# Substitutions in a minibinder designed against an Arabidopsis peptidylprolyl isomerase

Target sequence (Arabidopsis peptidylprolyl isomerase, possibly a single domain): MNNGEKIEAANRKKEEGNLLYKTQKYERAAKKYNKAAECIENGKFEGGDEKQVKALRVSCFLNGAACSLKLKNFLETIVLCSEVLDIEFQNVKALYRRAQSYIEVGDLISAEMDINRALEADPENREVKSLYKAMKLSKAESDRRDAKLYANMFALSKVRTHFP

Starting binder sequence (78 residues): SVERDFRRQAEEIDALQRLLRSTGAPRAFHERAQEYAEQLAALRRARIPDPMEAKIQIAQVGVLRRQLLQRHRAYQAQ

Predicted structure:
């Protein structure tokens, strides 16, 4: 397929994903958005087509991430937001969604990093500020639990070589 | 790319193992980090055909690694 045909195919697949999303078929919508992004992956696009393709990829990955969030597929959300951030380093929506997902999977180090990056890009973002407060509370609770847990496990580990 | 994700995660596990060594972490931390290194190597050898599925599984190893790092920091703080 030539470059124009690749862009057209990507747009058609994205439109199919949009229809599936509106009818609440989130898993199928996510697959359509992924296929749309694949149509234009690493193609050699020149001039205005390059900007158009980057915007289309970002849109497909963000729409896919919205689907995966609805499905509570947090690892998939992290992957899709990461694809956005490889294109737009400071995309606040992607950073916010990735941080939400990192919190859900218990990766509070990565969540804090994404929140800080989002605040660097948009310091007055109320939603990110709120997420930061929630994350810090969760981190403090997690740190206390882990410290107690590991103190007990290391007392037992004189007998074993692995975590239980 | 999937290969880039493998390289990045492998480098991060190696960095964690160096940190555990330099801080004199208990053996249990070292053994868990080695298990994550082995899990990543096994994923790489599996040559999962679907790039999205491969990236999701690499991300899972990344979460486990960062949780171990989190626990190491908590251990050192006491």
């Amino acid at each position: 397929m030539n470059n124009g045909e690749k862009i057209e195919a990507a747009n058609r697949k994205k439109e199919e994903g949009n229809l599936l999303y509106k009818t609440q078929k989130y898993e199928r919508a996510a697959k359509k958005y992924n296929k749309a992004a694949e149509c234009i992956e690493n193609g050699k696009f020149e001039g205005g087509d390059e900007k158009q393709v980057k915007a289309l990829r970002v849109s497909c990955f963000l729409n896919g991430a919205a689907c995966s969030l609805k499905l509570k597929n947090f690892l998939e959300t992290i992957v899709l937001c990461s694809e956005v951030l490889d294109i737009e380093f400071q995309n606040v929506k992607a950073l916010y969604r990735r941080a939400q997902s990192y919190i859900e999977v218990g990766d509070l180090i990565s969540a804090e990093m994404d929140i800080n990056r989002a605040l660097e890009a948009d310091p007055e973002n109320r939603e990110v500020k709120s997420l930061y407060k929630a994350m810090k509370l969760s981190k403090a609770e997690s740190d206390r639990r882990d410290a107690k847990l590991y103190a007990n496990m290391f007392a037992l580990s004189k007998v074993r070589t692995h975590f239980p | 790319s999937v290969e880039r994700d493998f390289r990045r995660q492998a480098e991060e596990i190696d960095a964690l193992q160096r940190l555990l060594r330099s801080t004199g972490a208990p053996r249990a931390f070292h053994e868990r980090a080695q298990e994550y290194a082995e899990q990543l190597a096994a994923l790489r050898r599996a040559r999962i055909p679907d790039p999205m599925e491969a990236k999701i599984q690499i991300a899972q190893v990344g979460v486990l690694r960062r949780q171990l790092l989190q626990r190491h920091r908590a251990y050192q703080a006491q």

The starting binder lay against the target mainly through its third helix, which ran from a partly hydrophobic patch (target Leu75, Val79 and Leu80) to the segment spanning target Val105 to Ser110. Its second helix touched target Phe163, and its first reached target Asp86. All structures and outcomes here reflect a model's view of the interface and were not measured in a laboratory. Each step altered the current lead, initially the starting binder.

## Step 1: M52L

M52L was classified as affinity-neutral by prediction. Binder Met52, in helix 3, had packed against target Val79 and Leu80, whereas leucine reached only Val79. The Leu80 contact appeared dispensable, and the lead kept methionine.

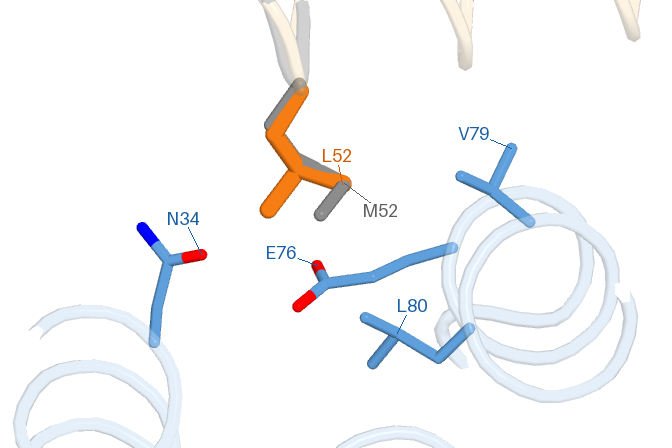
M52L near target Glu76, Val79 and Leu80, with the old side chain in gray, the new one in orange and target residues in blue. Here and below, any dashes link polar atoms that lie close in one sampled model; a bond that most other predictions lack is treated as absent in the text.

## Step 2: A74N

Per the model, A74N probably enhanced recognition of the target. Binder Ala74, late in helix 3, had made no stable contact. Asparagine hydrogen-bonded to target Asp143 and Asp146 and packed against the latter, its amide plausibly supplying donors to unused carboxylates. Binder Gln67 also gained a hydrogen bond to the target Gly106 backbone, and binder Tyr75 settled against target Tyr150. This variant became the current lead.

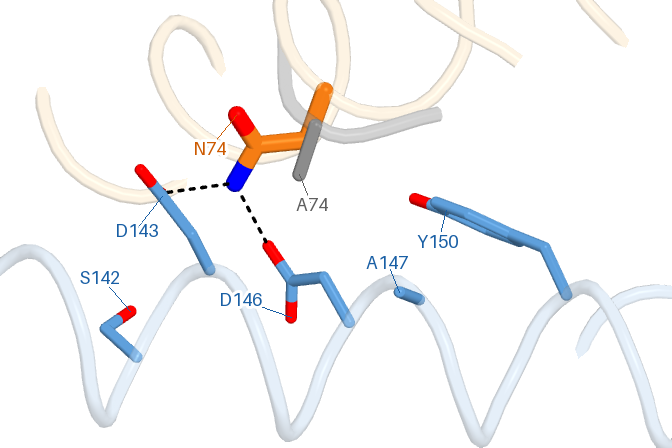
A74N with target Ser142, Asp143, Asp146 and Tyr150.

## Step 3: Q67R

Versus the current lead, the Q67R variant was predicted to be an equally good binder. Binder Gln67, in helix 3, had hydrogen-bonded to the backbone of target Val105 and Gly106. Arginine kept only the packing against Gly106, suggesting that those bonds were not essential. Glutamine was retained.

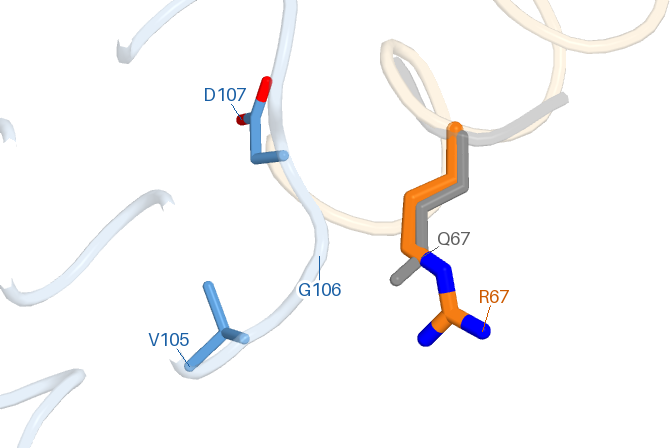
Q67R with target Val105, Gly106 and Asp107.

## Step 4: R44K

With R44K introduced, binding was expected to stay about the same. Neither arginine nor lysine at this helix 2 position engaged the target consistently, and the charge was conserved. The lead was unchanged.

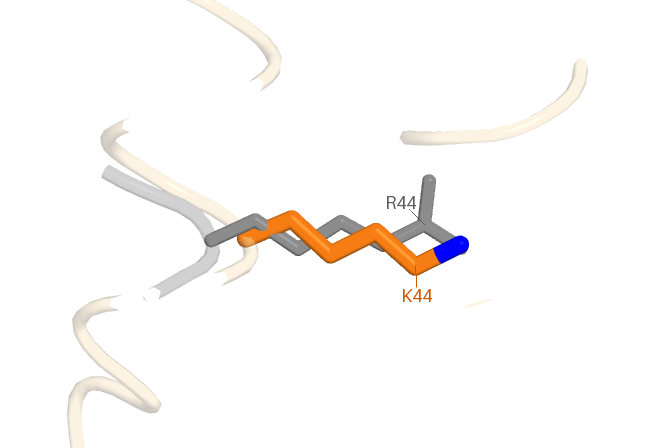
R44K, with no target residue close enough to be drawn.

## Step 5: N74R

For N74R, predicted binding deteriorated. In place of the hydrogen bonds from binder Asn74, arginine formed salt bridges with target Asp143 and Asp146 and a hydrogen bond to Ser142, but it also approached the positive target Lys139. The pose shifted: binder Arg8 gained target Asp86 and binder Ala28 gained target Met153, while binder Gln67 lost its bond to target Gly106. Extra length and charge repulsion may have outweighed the new contacts, and asparagine stayed.

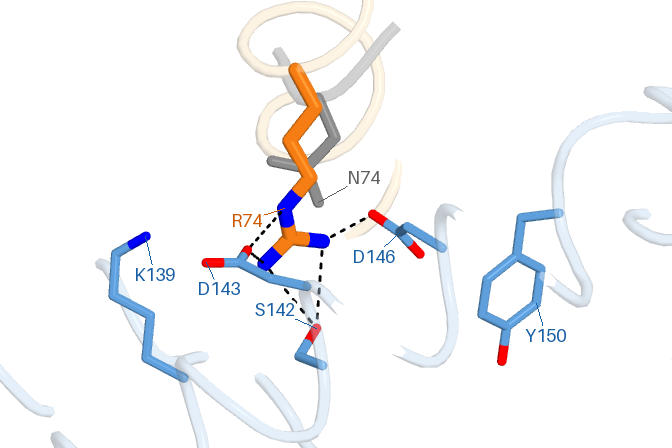
N74R with target Lys139, Ser142, Asp143 and Asp146.

## Step 6: Y75F

The computed classification of Y75F was affinity-neutral. At binder position 75, near the end of helix 3, both rings packed against target Tyr150, so the hydroxyl seemed to contribute little. The lead kept tyrosine.

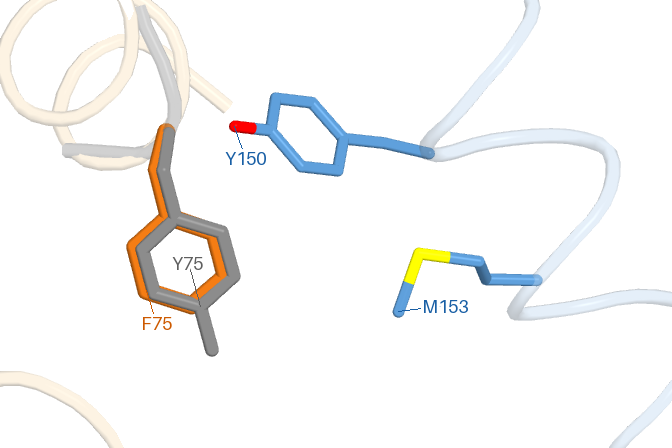
Y75F with target Tyr150 and Met153.

## Step 7: P26G

According to the model, P26G probably impaired recognition. Binder Pro26, in the loop before helix 2, had only grazed target Thr161, and glycine made no lasting contact. Elsewhere, binder Arg71 gained packing and a salt bridge with target Asp146, while binder Asn74 stopped packing against it. These changes did not clearly explain the result, although glycine may have loosened a loop that proline had stiffened. Proline was retained.

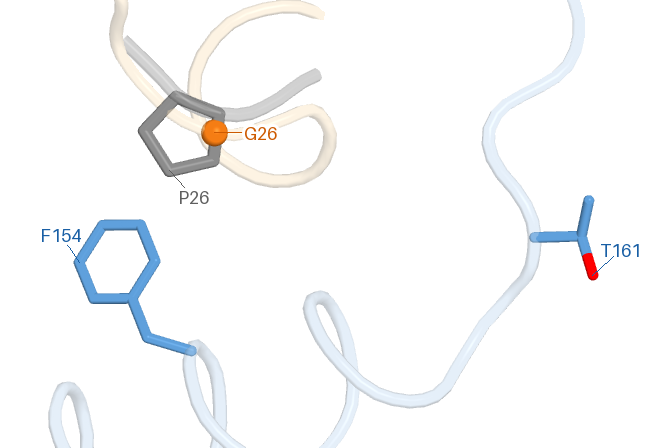
P26G with target Phe154 and Thr161.

## Step 8: Q70T

Against the current lead, Q70T was predicted to be the weaker binder. Binder Gln70, in helix 3, had packed against target Ile109 and hydrogen-bonded to Ser142. Threonine merely brushed target Ile109 and Asp146. It was probably too short to span the gap, and its β-branching also suits helices poorly. The substitution was discarded.

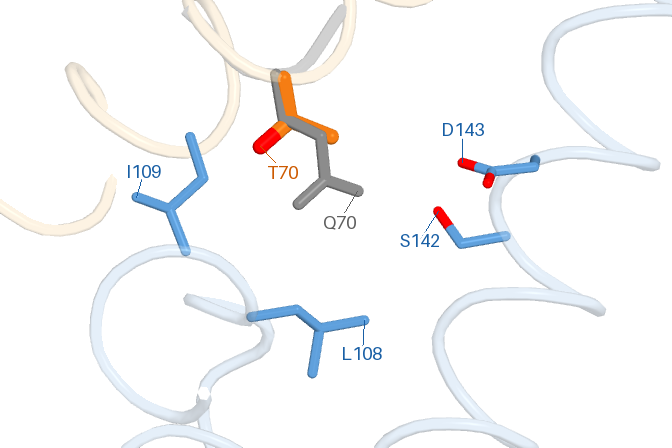
Q70T with target Leu108, Ile109, Ser142 and Asp143.

## Step 9: R66N

On introduction of R66N, binding was expected to improve. Binder Arg66, in helix 3, had packed against target Asp107 and Ser110, forming a salt bridge with the former and a hydrogen bond with the latter. Asparagine hydrogen-bonded to both and still packed against Asp107. A compact amide may have fitted this polar spot with less loss of side-chain freedom, offsetting the missing salt bridge. The variant, carrying A74N and R66N, became the current lead.

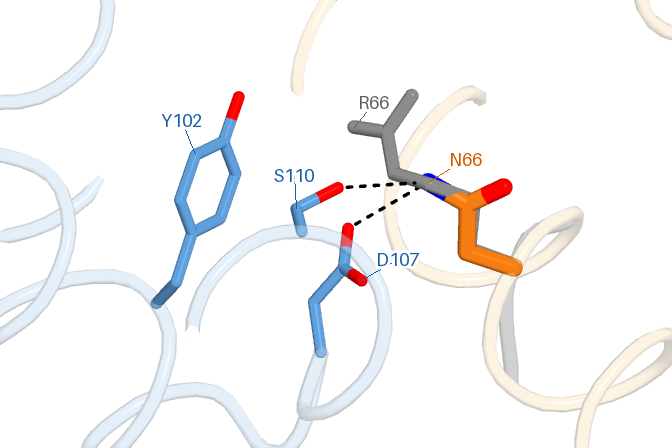
R66N with target Tyr102, Asp107 and Ser110.

## Step 10: R71K

In the case of R71K, modelled binding held steady. Binder Arg71, in helix 3, had hydrogen-bonded to the target Pro164 backbone. Lysine instead formed a salt bridge with target Asp146, while the binder's main-chain bond to target Tyr150 persisted and binder Asn74 gained packing against target Asp143. The exchange appeared roughly even, and arginine stayed.

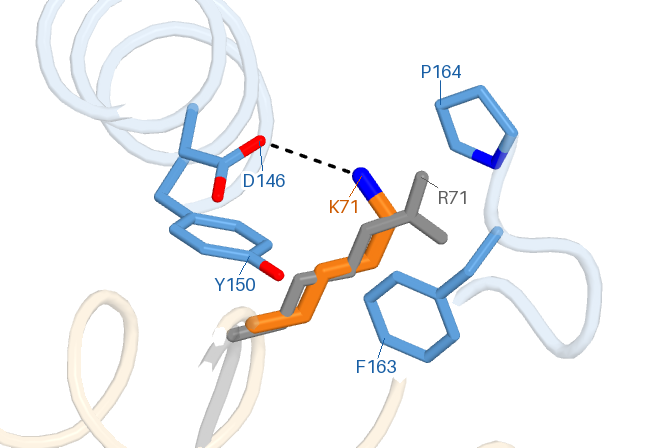
R71K with target Asp146, Tyr150 and Pro164.

## Step 11: A28G

The prediction classed A28G as affinity-neutral. Binder Ala28, in helix 2, had rested on target Phe163, whereas glycine only skimmed Pro164. Binder Arg32 also lost its hydrogen bond to the Phe163 backbone. These contacts with the target's C-terminal tail seemed to matter little, and the lead was unchanged.

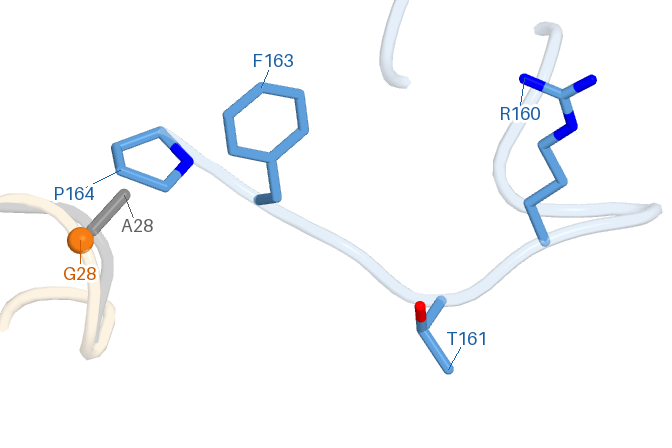
A28G with target Thr161, Phe163 and Pro164.

## Step 12: R32I

Per the model, R32I probably left recognition intact. Isoleucine, in helix 2, could not reproduce the bond from binder Arg32 to the target Phe163 backbone and found no stable partner. Binder Phe29 lost its packing against Phe163, while binder Asn74 gained packing against target Asp143. The tail again appeared secondary, and the substitution was not carried forward.

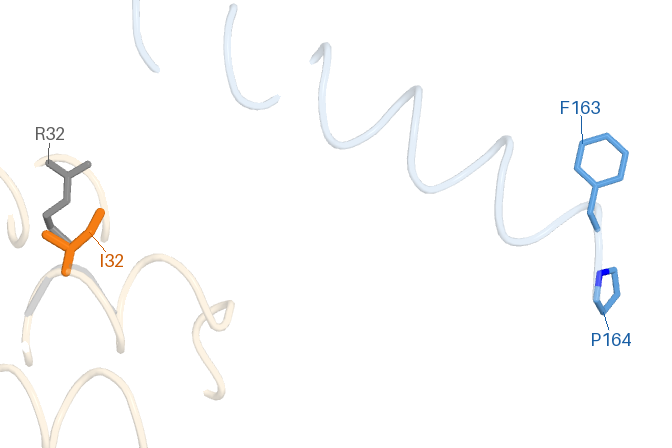
R32I with target Phe163 and Pro164.

## Step 13: R4E

The R4E variant was predicted to bind about as well as the current lead. The charge reversal in helix 1 removed the salt bridge from binder Arg4 to target Asp86 and added no contact. Ion pairs at an interface's edge are often weakened by water, which may account for the tolerance. Arginine was kept.

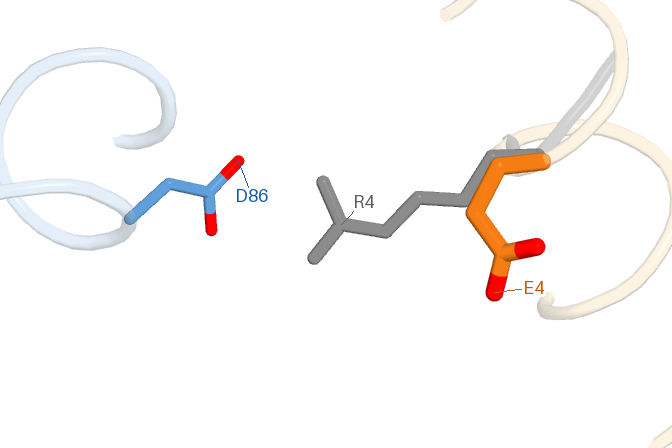
R4E with target Asp86.

## Step 14: N66F

With N66F in the binder, binding was expected to weaken greatly. Phenylalanine packed against target Asp107 and Ile109 but lost the hydrogen bonds that binder Asn66 had made to Asp107 and Ser110. Binder Val63 also lost contact with Asp107, and binder Phe29 and Arg32 with target Phe163. The bulky ring probably covered polar groups without satisfying them and disturbed neighbouring packing. Asparagine remained.

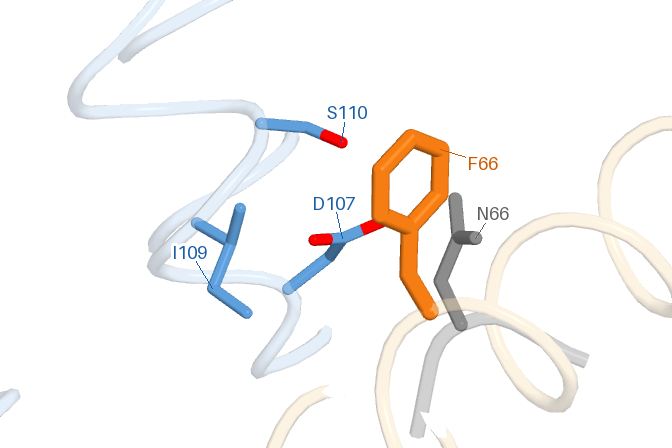
N66F with target Asp107, Ile109 and Ser110.

## Step 15: Q70Y

For Q70Y, predicted binding held steady. Like binder Gln70, tyrosine packed against target Leu108 and Ile109. It also reached target Lys139 and hydrogen-bonded to Asp143 instead of Ser142. Binder Arg71 gained a salt bridge with target Asp146, and binder Arg32 lost its bond to target Phe163. Taken with Q70T, this suggested that the position needed reach more than a particular polar group. The lead kept glutamine.

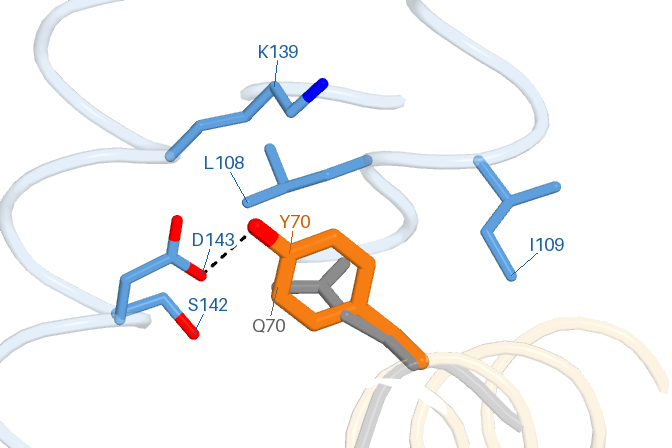
Q70Y with target Leu108, Ile109, Lys139, Ser142 and Asp143.

## Step 16: A59T

A59T received a computed classification of affinity-neutral. Binder Ala59, in helix 3, had made only glancing contact with target Leu75 and Val79. Threonine packed against target Ile78, while binder Arg32 lost its bond to target Phe163. The added bulk brought no evident net benefit and was not adopted.

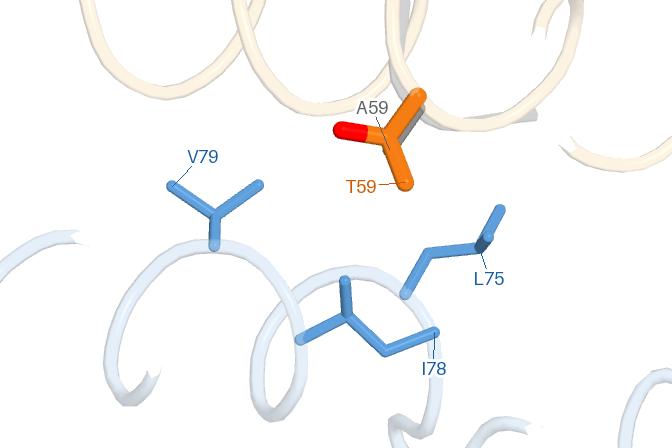
A59T with target Leu75, Ile78 and Val79.

## Step 17: A59V

In the model, A59V probably left recognition intact. Valine packed against target Ile78 and Val79, going beyond the light touch of binder Ala59. As with threonine, better packing may have been offset by the cost of β-branching in a helix. Alanine was retained.

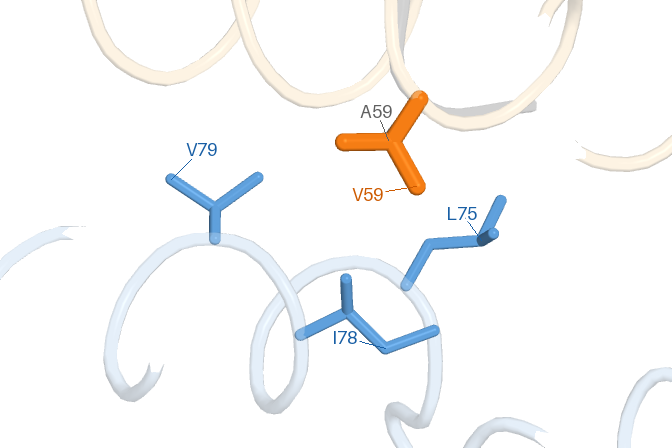
A59V with target Leu75, Ile78 and Val79.

## Final design

The best design was the lead from step 9, carrying A74N and R66N. It was predicted to bind far better than the starting binder, with a confidently modelled interface.

Final binder sequence: SVERDFRRQAEEIDALQRLLRSTGAPRAFHERAQEYAEQLAALRRARIPDPMEAKIQIAQVGVLRNQLLQRHRNYQAQ

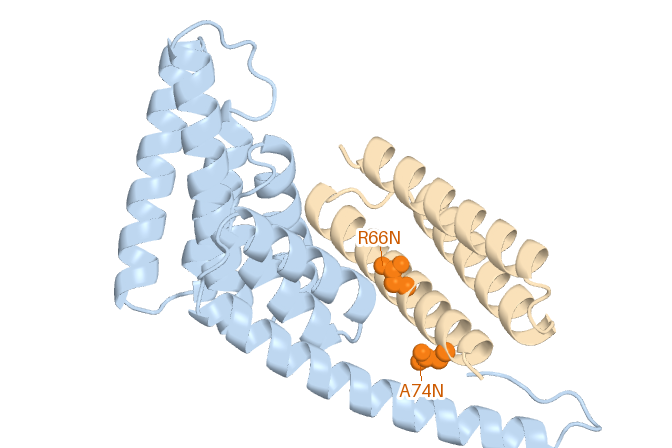
The whole final complex, with the target in pale blue, the binder in pale orange and side chains differing from the start as orange spheres.

## What the predictions favor against this target

Binder helix 3 carried most of the interface, and the predictions favored compact, neutral hydrogen-bonding side chains opposite two acidic spots: Asn66 facing target Asp107 and Ser110, and Asn74 facing target Asp143 and Asp146. Arginine did less well at both positions despite forming salt bridges. Binder position 70 favored a side chain long enough to pack against target Leu108 and Ile109 and reach a polar partner, as glutamine and tyrosine did.

Either tested aromatic ring served at binder position 75, against target Tyr150. Binder Met52, Ile56, Val63 and Leu69 supplied nonpolar packing, although only Met52 was varied. The tested changes at binder positions 4, 28, 32, 44, 52, 59, 67 and 71 made little predicted difference. The predictions disfavored threonine at 70, arginine at 74, glycine in place of loop residue Pro26 and, most strongly, phenylalanine at 66.